A binder at this site must cover exposed tyrosines and other greasy side chains while satisfying the charges and hydroxyl groups scattered among them. Burying nonpolar surface usually pays, but stripping water from a polar group costs energy unless a new partner replaces it. The target is a Peptostreptococcaceae protein annotated as containing a prolow-density lipoprotein receptor-related protein 1-like beta-propeller domain.

Target sequence: MKKFKLILLFTLMFTILSSTCSNATDKYSKIYPDCKTKKGKYTISYTKKKGLNLYIKGNSKPVVSIPYSPEILDYVLNDEKIYYSYNKKIMQFDISTKKKISIKEFKNNPNICAVRDEYIYVTVYPFDENHEGAYETDFYKINMKNKETKLLAKNASSIVLAENNIFYRPTTTDVSGQPLYSIDYNGKNLKKISDDVIHYQVINKKLYFVTESIQDFIQTVYVSNVDGTDKKQLAGNIDGYVYNITPTDIYYSVIGNDTKNYKLNLSTKKIEIVKQINTNVYELNY

The starting design, a helical minibinder of 88 residues: SLSEFVKVLLEIVKNPDPEKVDELEELLDEARNEMALYLKVGARAVYKRFGDDPDAIELVEKFVLIAEIGGPIEKVIKAVRDFLEKKR

In silico complex, binder last:
């Protein structure tokens, strides 16, 4: 329910003024281009033309303005700070003091996966530009107070944080599904959840994941406990691409001469055409 | 929209046209929050239709990788332009 409510909150924040929100769910929120988002007392916009702009309610001038740069991958708002990757560094911008500091530098630009509690979770390509081998990224957590950096997993991407464990897949250049793994927050207790996984997310303490056979591109949607037990099929034989899952519906596209978008109700099994695809609320899972 | 992006991408791969790349870039910029989804769906579509073409497969691999590890739109567009150069 809390993650479902967070998903609804992102949708509503495009259309209504939000109240102050202070809880752990806001600690993960990324700021994406062309998205207007309210986080507590802030209105946030990030566009290619104007960069990142942060407003306090009632003010027409931004209190923070950071120019757009193709070298800045993501922005994450957490506890009155904005975190971003720039020039091989994890940067922190303090909204109240306007101070900008470097937390950690890597050999290559890190991708910020999440900020949670006192940690920043990132993936980083570990090799220099001359490397000709397999394309892998390594997964780290960084303690923001002492800047201690811990490797959680090698060859990991598509990171999803759950309450007590972390899901990931191997880094890949293949369209086919990959094995889905789980580790704890110390990089221990590695478990394989399933083969052939292309998407996954955690909603209301349950793991939802999609498998796909590369031979026929048929997709199947499952739900399980976050430890992989009690696995059940929610929908199968989907000749399409599942792009979003909610507790009540599965959303998928059928690619043909014209792409058509569908919603499958999990209770009634009824399928209806939807007019517009919008996945902004669910970017954290895809 | 995702459907417009996939349509333009498939047109570029089928009939290379540098002017269509600007249209593709605009579609990605409008959907920057959904870029990973766009890239994975686009790569799947290209693979399904053009899986016999090693240049198209290289484009697919670049799209999947950028979706997996992140990257700027400019890197996606470079991958598309590199594909076009191979088709000259």
């Amino acid at each position: 329910m809390k993650k479902f409510k967070l998903i609804l909150l992102f949708t509503l924040m495009f259309t209504i003024l939000s109240s102050t929100c202070s809880n752990a769910t806001d600690k993960y929120s990324k700021i994406y281009p062309d998205c207007k988002t309210k986080k507590g007392k802030y209105t946030i916009s990030y566009t290619k033309k104007k960069g990142l702009n942060l407003y306090i309610k009632g003010n027409s001038k931004p209190v923070v303005s950071i120019p757009y740069s193709p070298e800045i991958l993501d922005y994450v708002l957490n506890d009155e700070k904005i975190y971003y990757s720039y020039n091989k560094k994890i940067m922190q911008f303090d909204i109240s003091t306007k101070k900008k500091i470097s937390i950690k530098e890597f050999k290559n630009n890190p991708n910020i996966c999440a900020v949670r509690d006192e940690y920043i979770y990132v993936t980083v390509y570990p090799f220099d530009e001359n490397h000709e081998g397999a394309y892998e990224t390594d997964f780290y957590k960084i303690n923001m107070k002492n800047k201690e950096t811990k490797l959680l997993a090698k060859n990991a991407s598509s990171i999803v944080l759950a309450e007590n464990n972390i899901f990931y897949r191997p880094t890949t250049t293949d369209v086919s599904g990959q094995p889905l793994y789980s580790i704890d927050y110390n990089g221990k207790n590695l478990k394989k959840i399933s083969d052939d996984v292309i998407h996954y997310q955690v909603i209301n303490k349950k793991l939802y994941f999609v498998t796909e056979s590369i031979q026929d591109f048929i997709q199947t949607v499952y739900v399980s406990n976050v430890d992989g037990t009690d696995k059940k099929q929610l929908a199968g034989n989907i000749d399409g691409y599942v792009y979003n899952i909610t507790p009540t519906d599965i959303y998928y596209s059928v690619i043909g001469n014209d792409t058509k978008n569908y919603k499958l109700n999990l209770s009634t099994k009824k399928i209806e055409i939807v007019k517009q695809i919008n996945t902004n609320v669910y970017e954290l899972n895809y | 929209s995702l459907s417009e992006f996939v349509k333009v991408l498939l047109e570029i791969v089928k009939n290379p046209d540098p002017e269509k790349v600007d249209e593709l870039e605009e579609l990605l910029d409008e959907a920057r929050n959904e870029m990973a989804l766009y890239l994975k769906v686009g790569a799947r579509a290209v693979y399904k239709r053009f899986g016999d073409d090693p240049d198209a497969i290289e484009l697919v691999e670049k799209f999947v990788l950028i979706a997996e590890i992140g990257g700027p739109i400019e890197k996606v567009i470079k991958a598309v332009r590199d594909f076009l150069e191979k088709k000259r």

All structures and binding effects here are computed, not measured. Mutations are always in the binder, and each variant is compared with the parent, the best design so far.

Problem. Does Glu61Asp weaken the interaction between binder and target?

Solution. Yes, it is predicted to weaken it. In helix 4, the shorter aspartate keeps the charge and still rests against target Thr173. Elsewhere, binder Glu34 stops packing against target Thr279, but the contacts offer no clear explanation. The parent stays.

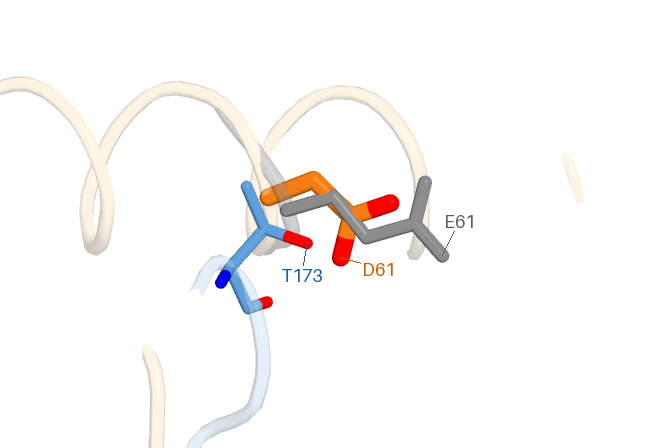
Glu61Asp beside target Thr173, with the old side chain gray, the new one orange and target residues blue. These views use one predicted model apiece and draw its polar contacts as dashes; some don't hold up in repeat predictions, and the text doesn't count them.

Problem. If we swap in the Glu25Arg/Asp29Ser/Leu37Gln variant, does the binder hold on any differently?

Solution. Yes, its predicted hold is far weaker. Leu37, in helix 3, lies against target Tyr241 and Tyr243, whereas the polar glutamine leaves both for Tyr286. In helix 2, Arg25 gives up a faint contact with target Lys48, and Ser29 removes a negative charge near target Asp34. Uncovering the tyrosines plausibly hurts, though the three effects cannot be separated. None is kept.

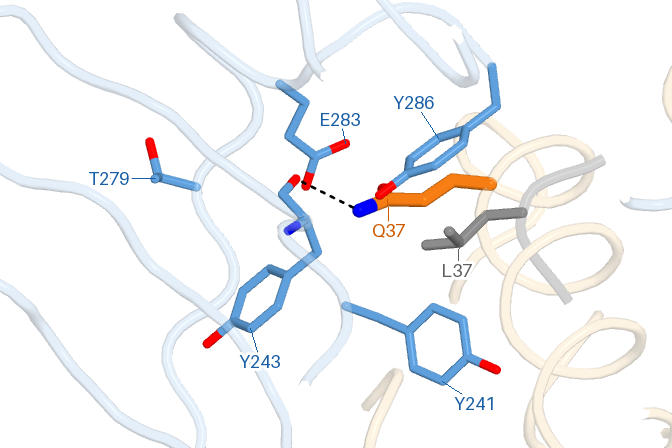
Leu37Gln with target Tyr241, Tyr243 and Tyr286.

Problem. Would Arg32Tyr/Glu61Ser/Glu68Tyr likely compromise the binder's hold?

Solution. Yes, severely, and the variant has no reliably predicted placement. In the parent, binder Glu68 of helix 4 hydrogen-bonds to target Ser157 and Ser158 and forms a salt bridge with Arg169, which neutral tyrosine cannot reproduce. The loop residue Arg32, against target Pro33, and Glu61, against target Thr173, also change, so the blame is uncertain. The parent stays.

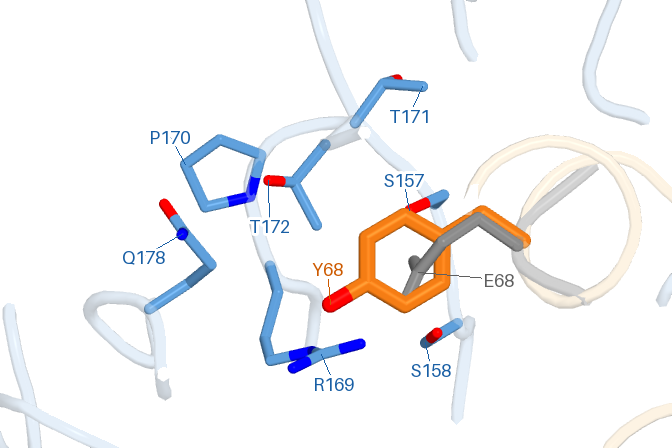
Glu68Tyr overlaid on the parent's pose, near target Ser157, Ser158 and Arg169.

Problem. Does Ala43Val/Lys48Arg/Leu65Ser weaken the interaction?

Solution. Yes, the prediction is far worse, with no dependable binding arrangement. In the parent's helix 3, Ala43 grazes target Val175 and Lys48 lies along target Phe217. In helix 4, Leu65 covers target Tyr135 and Thr173. A small, polar serine may leave that surface bare, or either larger replacement may fit poorly. All three are dropped.

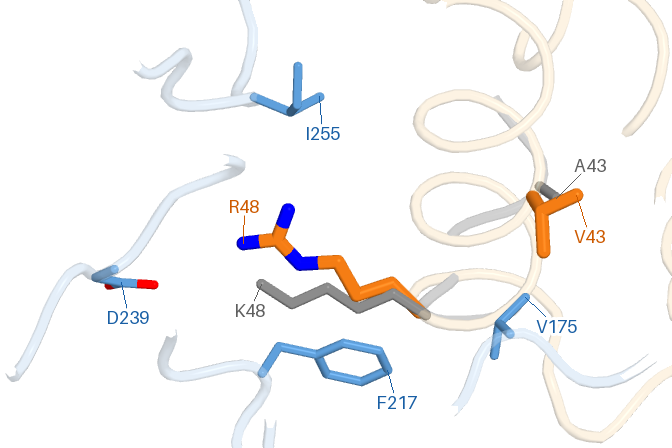
Lys48Arg and Ala43Val overlaid on the parent's pose, with target Val175 and Phe217.

Problem. With Ile69Met swapped in, does the binder hold on any differently?

Solution. Yes, it loses hold in the prediction. Ile69, in helix 4, sits on target Tyr135. The longer, more flexible methionine reaches to Tyr125 and Thr137 instead, and binder Glu68 stops packing against target Thr172. A compact, branched side chain may brace this region better, and Ile69 stays.

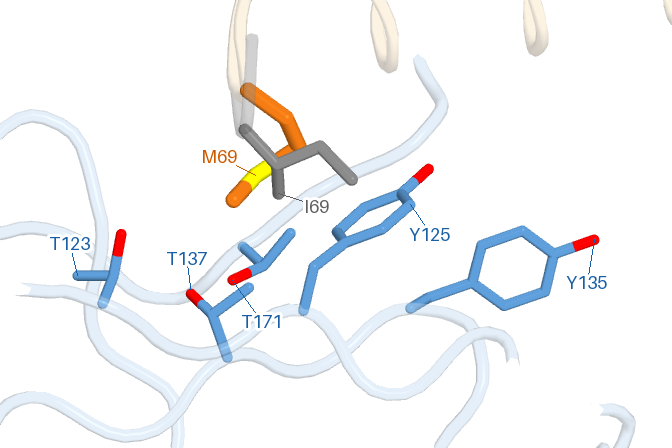
Ile69Met among target Tyr125, Tyr135 and Thr137.

Problem. Would Glu68Ile be likely to compromise the hold?

Solution. Yes, the predicted loss is large, and the binder finds no convincing position. This single mutation isolates position 68. Isoleucine can neither accept hydrogen bonds from target Ser157 and Ser158 nor balance the charge of Arg169, which probably explains the loss. Glu68 stays.

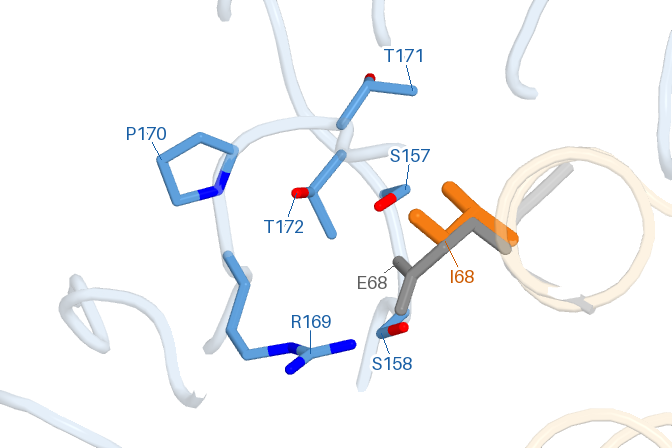
Glu68Ile overlaid on the parent's pose, facing target Ser157, Ser158 and Arg169.

Problem. Does Asn33Pro weaken the interaction?

Solution. No, the predicted interaction tightens. Asn33, in the loop before helix 3, only brushes target residues 32 to 35, while proline settles against target Tyr32. The binder shifts: its Asp29 packs on target Thr47 and hydrogen-bonds to the backbone of target Lys48, and its Arg32 meets target Tyr46. Two like-charge encounters disappear, although binder Leu37 slips off target Tyr243. Proline restricts the backbone and may hold the loop in a useful shape. This variant becomes the parent.

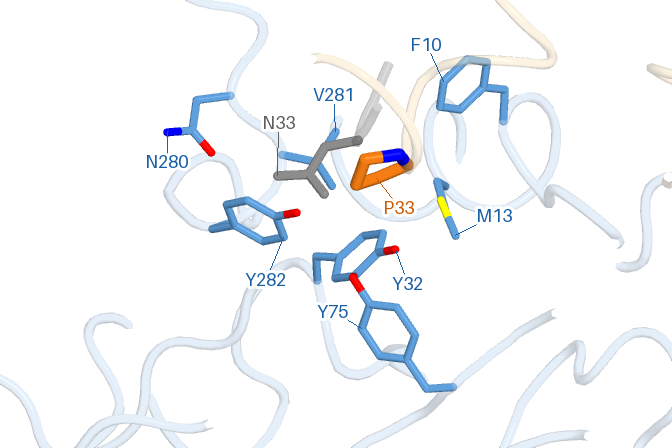
Asn33Pro with target Tyr32, Tyr75 and Tyr282.

Problem. If we swap in Ser3Leu/Arg44Tyr/Lys48Phe, does the hold change?

Solution. Yes, it is predicted to loosen greatly. Arg44, in helix 3, forms a salt bridge with target Glu212 and hydrogen-bonds to the backbone of Phe217 and Gly240. Tyrosine keeps only packing, against target Val175 and Tyr241. As the binder shifts, Leu3 in helix 1 leaves target Thr259 and Phe48 leaves target Phe217, both for the target's N-terminal stretch. The lost salt bridge is a reasonable suspect, but it is not tested alone. The parent stays.

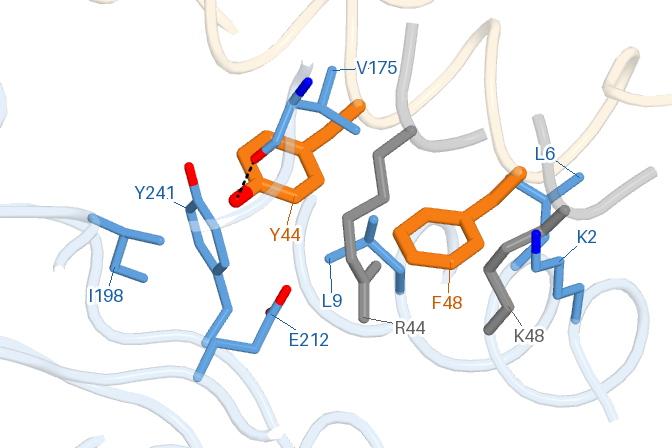
Arg44Tyr and Lys48Phe with target Lys2, Leu6, Val175, Glu212 and Tyr241.

Problem. Would Ala45Ile/Tyr47His/Glu68Met likely compromise the hold?

Solution. Yes, heavily, and no trustworthy complex is predicted. In the parent's helix 3, Ala45 touches target Ile255, and Tyr47 spreads over target Val175, Ile214 and Phe217. Isoleucine may crowd the first site and histidine cover less of the second. Methionine also removes the carboxylate at 68, which may suffice, judging by Glu68Ile. None is carried forward.

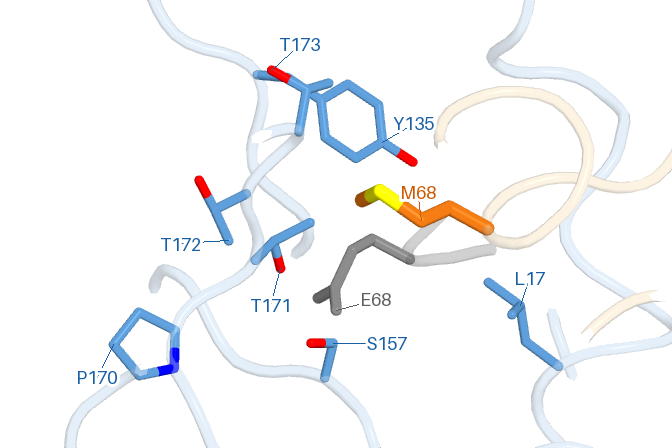
Glu68Met near target Ser157, Thr171 and Thr172.

Problem. Does Pro33Phe/Arg49Ser/Glu68Leu weaken the interaction?

Solution. Yes, by a wide predicted margin. Leu68 still touches target Thr171 but loses the bonds to Ser157 and Arg169. Ser49, in helix 3, lacks arginine's hydrogen bond to the backbone of target Ile255. Phe33 trades target Tyr32 for target Pro33 and Asp34, and helix 2 loses its polar links to target Lys48. Several losses may add up here, and the parent stays.

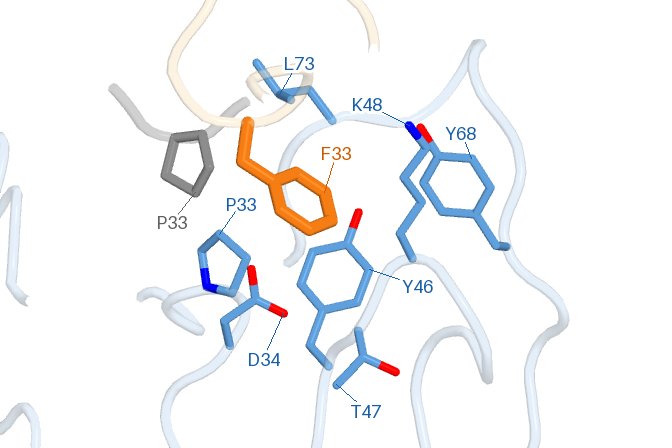
Pro33Phe with target Pro33, Asp34 and Lys48.

Problem. If we swap in Arg32Glu/Gly71Glu/Pro72Lys, does the binder hold on any differently?

Solution. Yes, the modelled hold is much poorer. Position 32 leaves target Tyr46 and gains a salt bridge with target Lys48, but sits near the like charge of target Asp34. In the loop after helix 4, which had no steady contact at 71 or 72, Glu71 adds none, while Lys72 hydrogen-bonds to the backbone of target Pro70. The binder shifts, and its Glu25 and Asp29 both let go of target Lys48. The new bonds apparently fail to compensate, so the parent stays.

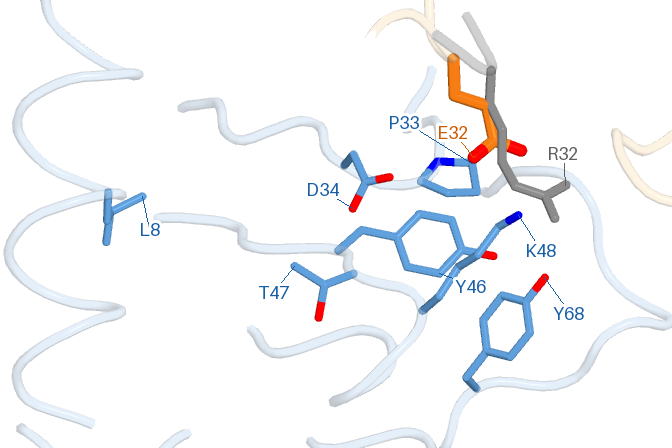
Arg32Glu with target Asp34, Tyr46 and Lys48.

Problem. Would Pro33Phe alone likely compromise the hold?

Solution. Yes, the prediction is worse, though less so than for the triple variant containing it. Phenylalanine spreads over target residues 32 to 35, where proline meets only Tyr32. The binder shifts and gains a salt bridge from its Lys7 to target Asp258, but its Glu25 and Asp29 again release target Lys48. Loop shape seems to matter more here than the area touched. Pro33 stays.

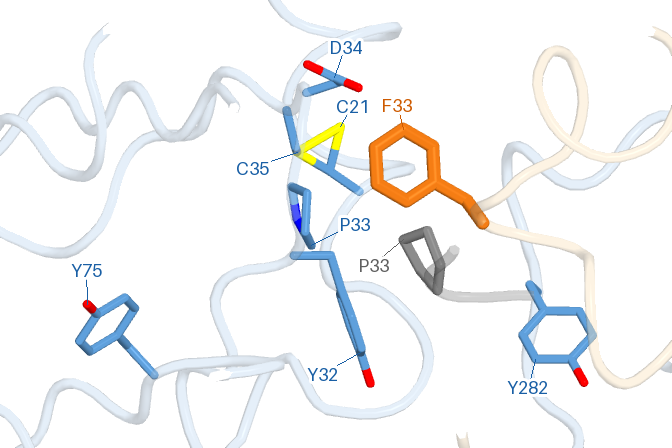
Pro33Phe beside target Tyr32, Pro33, Asp34 and Cys35.

Problem. Does Glu68Val weaken the interaction?

Solution. Yes, sharply in the prediction, which leaves the binder's placement uncertain. Valine offers nothing to replace the bonds to target Ser157 and Arg169. Like isoleucine, it is also a poorer helix former than glutamate, but variants with helix-friendly leucine or methionine here fare badly too, so the missing carboxylate is the likelier common cause. Glu68 stays.

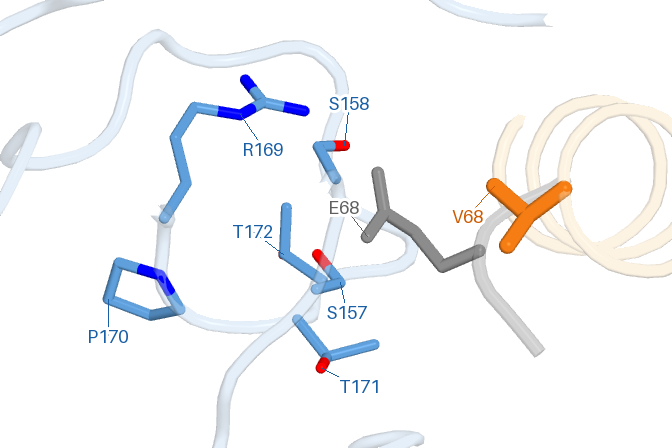
Glu68Val overlaid on the parent's pose, near target Ser157, Arg169 and Thr172.

Problem. If we swap in Ser3Ala/Val41Ile/Gly70Asn, does the binder hold on any differently?

Solution. Yes, it is predicted to hold on better. Where glycine has no steady contact, the loop residue Asn70 hydrogen-bonds to target Asp74 and the backbone of Leu73. Ile41, one carbon larger than valine, keeps target Tyr241 and also reaches Ile255, while Ala3 stays on target Thr259. With a shift in pose, binder Leu37 and Ile69 regain target Tyr243 and Tyr135, and binder Arg44 exchanges its backbone partners for target Val175. Added bonding and fuller packing may both contribute, but no mutation can claim the gain alone. All three are kept.

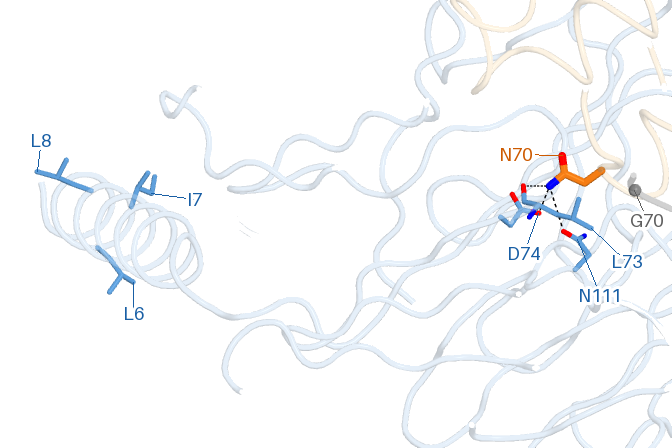
Gly70Asn with target Leu73 and Asp74.

The best design overall is Ser3Ala/Asn33Pro/Val41Ile/Gly70Asn, predicted to bind far better than the start and with a confidently modelled interface.

Final sequence: SLAEFVKVLLEIVKNPDPEKVDELEELLDEARPEMALYLKIGARAVYKRFGDDPDAIELVEKFVLIAEINGPIEKVIKAVRDFLEKKR

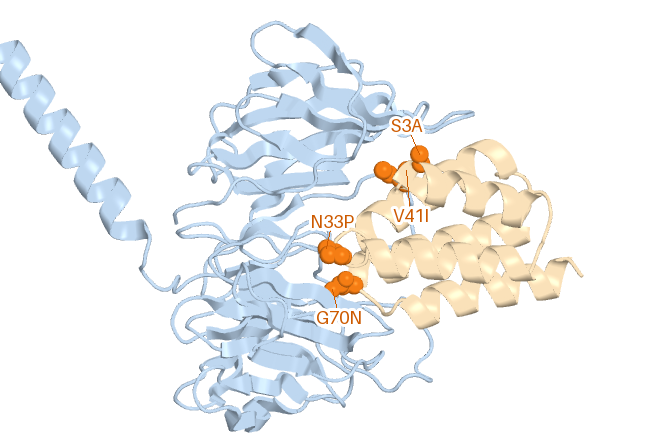
The final complex, with the target pale blue, the binder pale orange and the mutated side chains as orange spheres.

The predictions favor a binder that matches this target's charges and fits closely over the nonpolar patches between them. The clearest preference is for glutamate at binder position 68, facing target Ser157 and Arg169. Single mutations also support proline at 33, the branched isoleucine at 69 and glutamate over aspartate at 61.

Evidence from combined mutations is less direct. It favors Arg44 opposite target Glu212, aliphatic side chains at 37 and 41 over target Tyr241, Tyr243 and Ile255, Tyr47 over target Val175 and Phe217, and Leu65 on target Tyr135. At the edges, it favors acidic residues at 25 and 29 beside target Lys48 and asparagine at 70 beside target Asp74. The changes to avoid are nonpolar replacements for salt-bridging residues, polar replacements for the packing leucines, and bulk that gains local contacts while pulling the binder away from its other partners.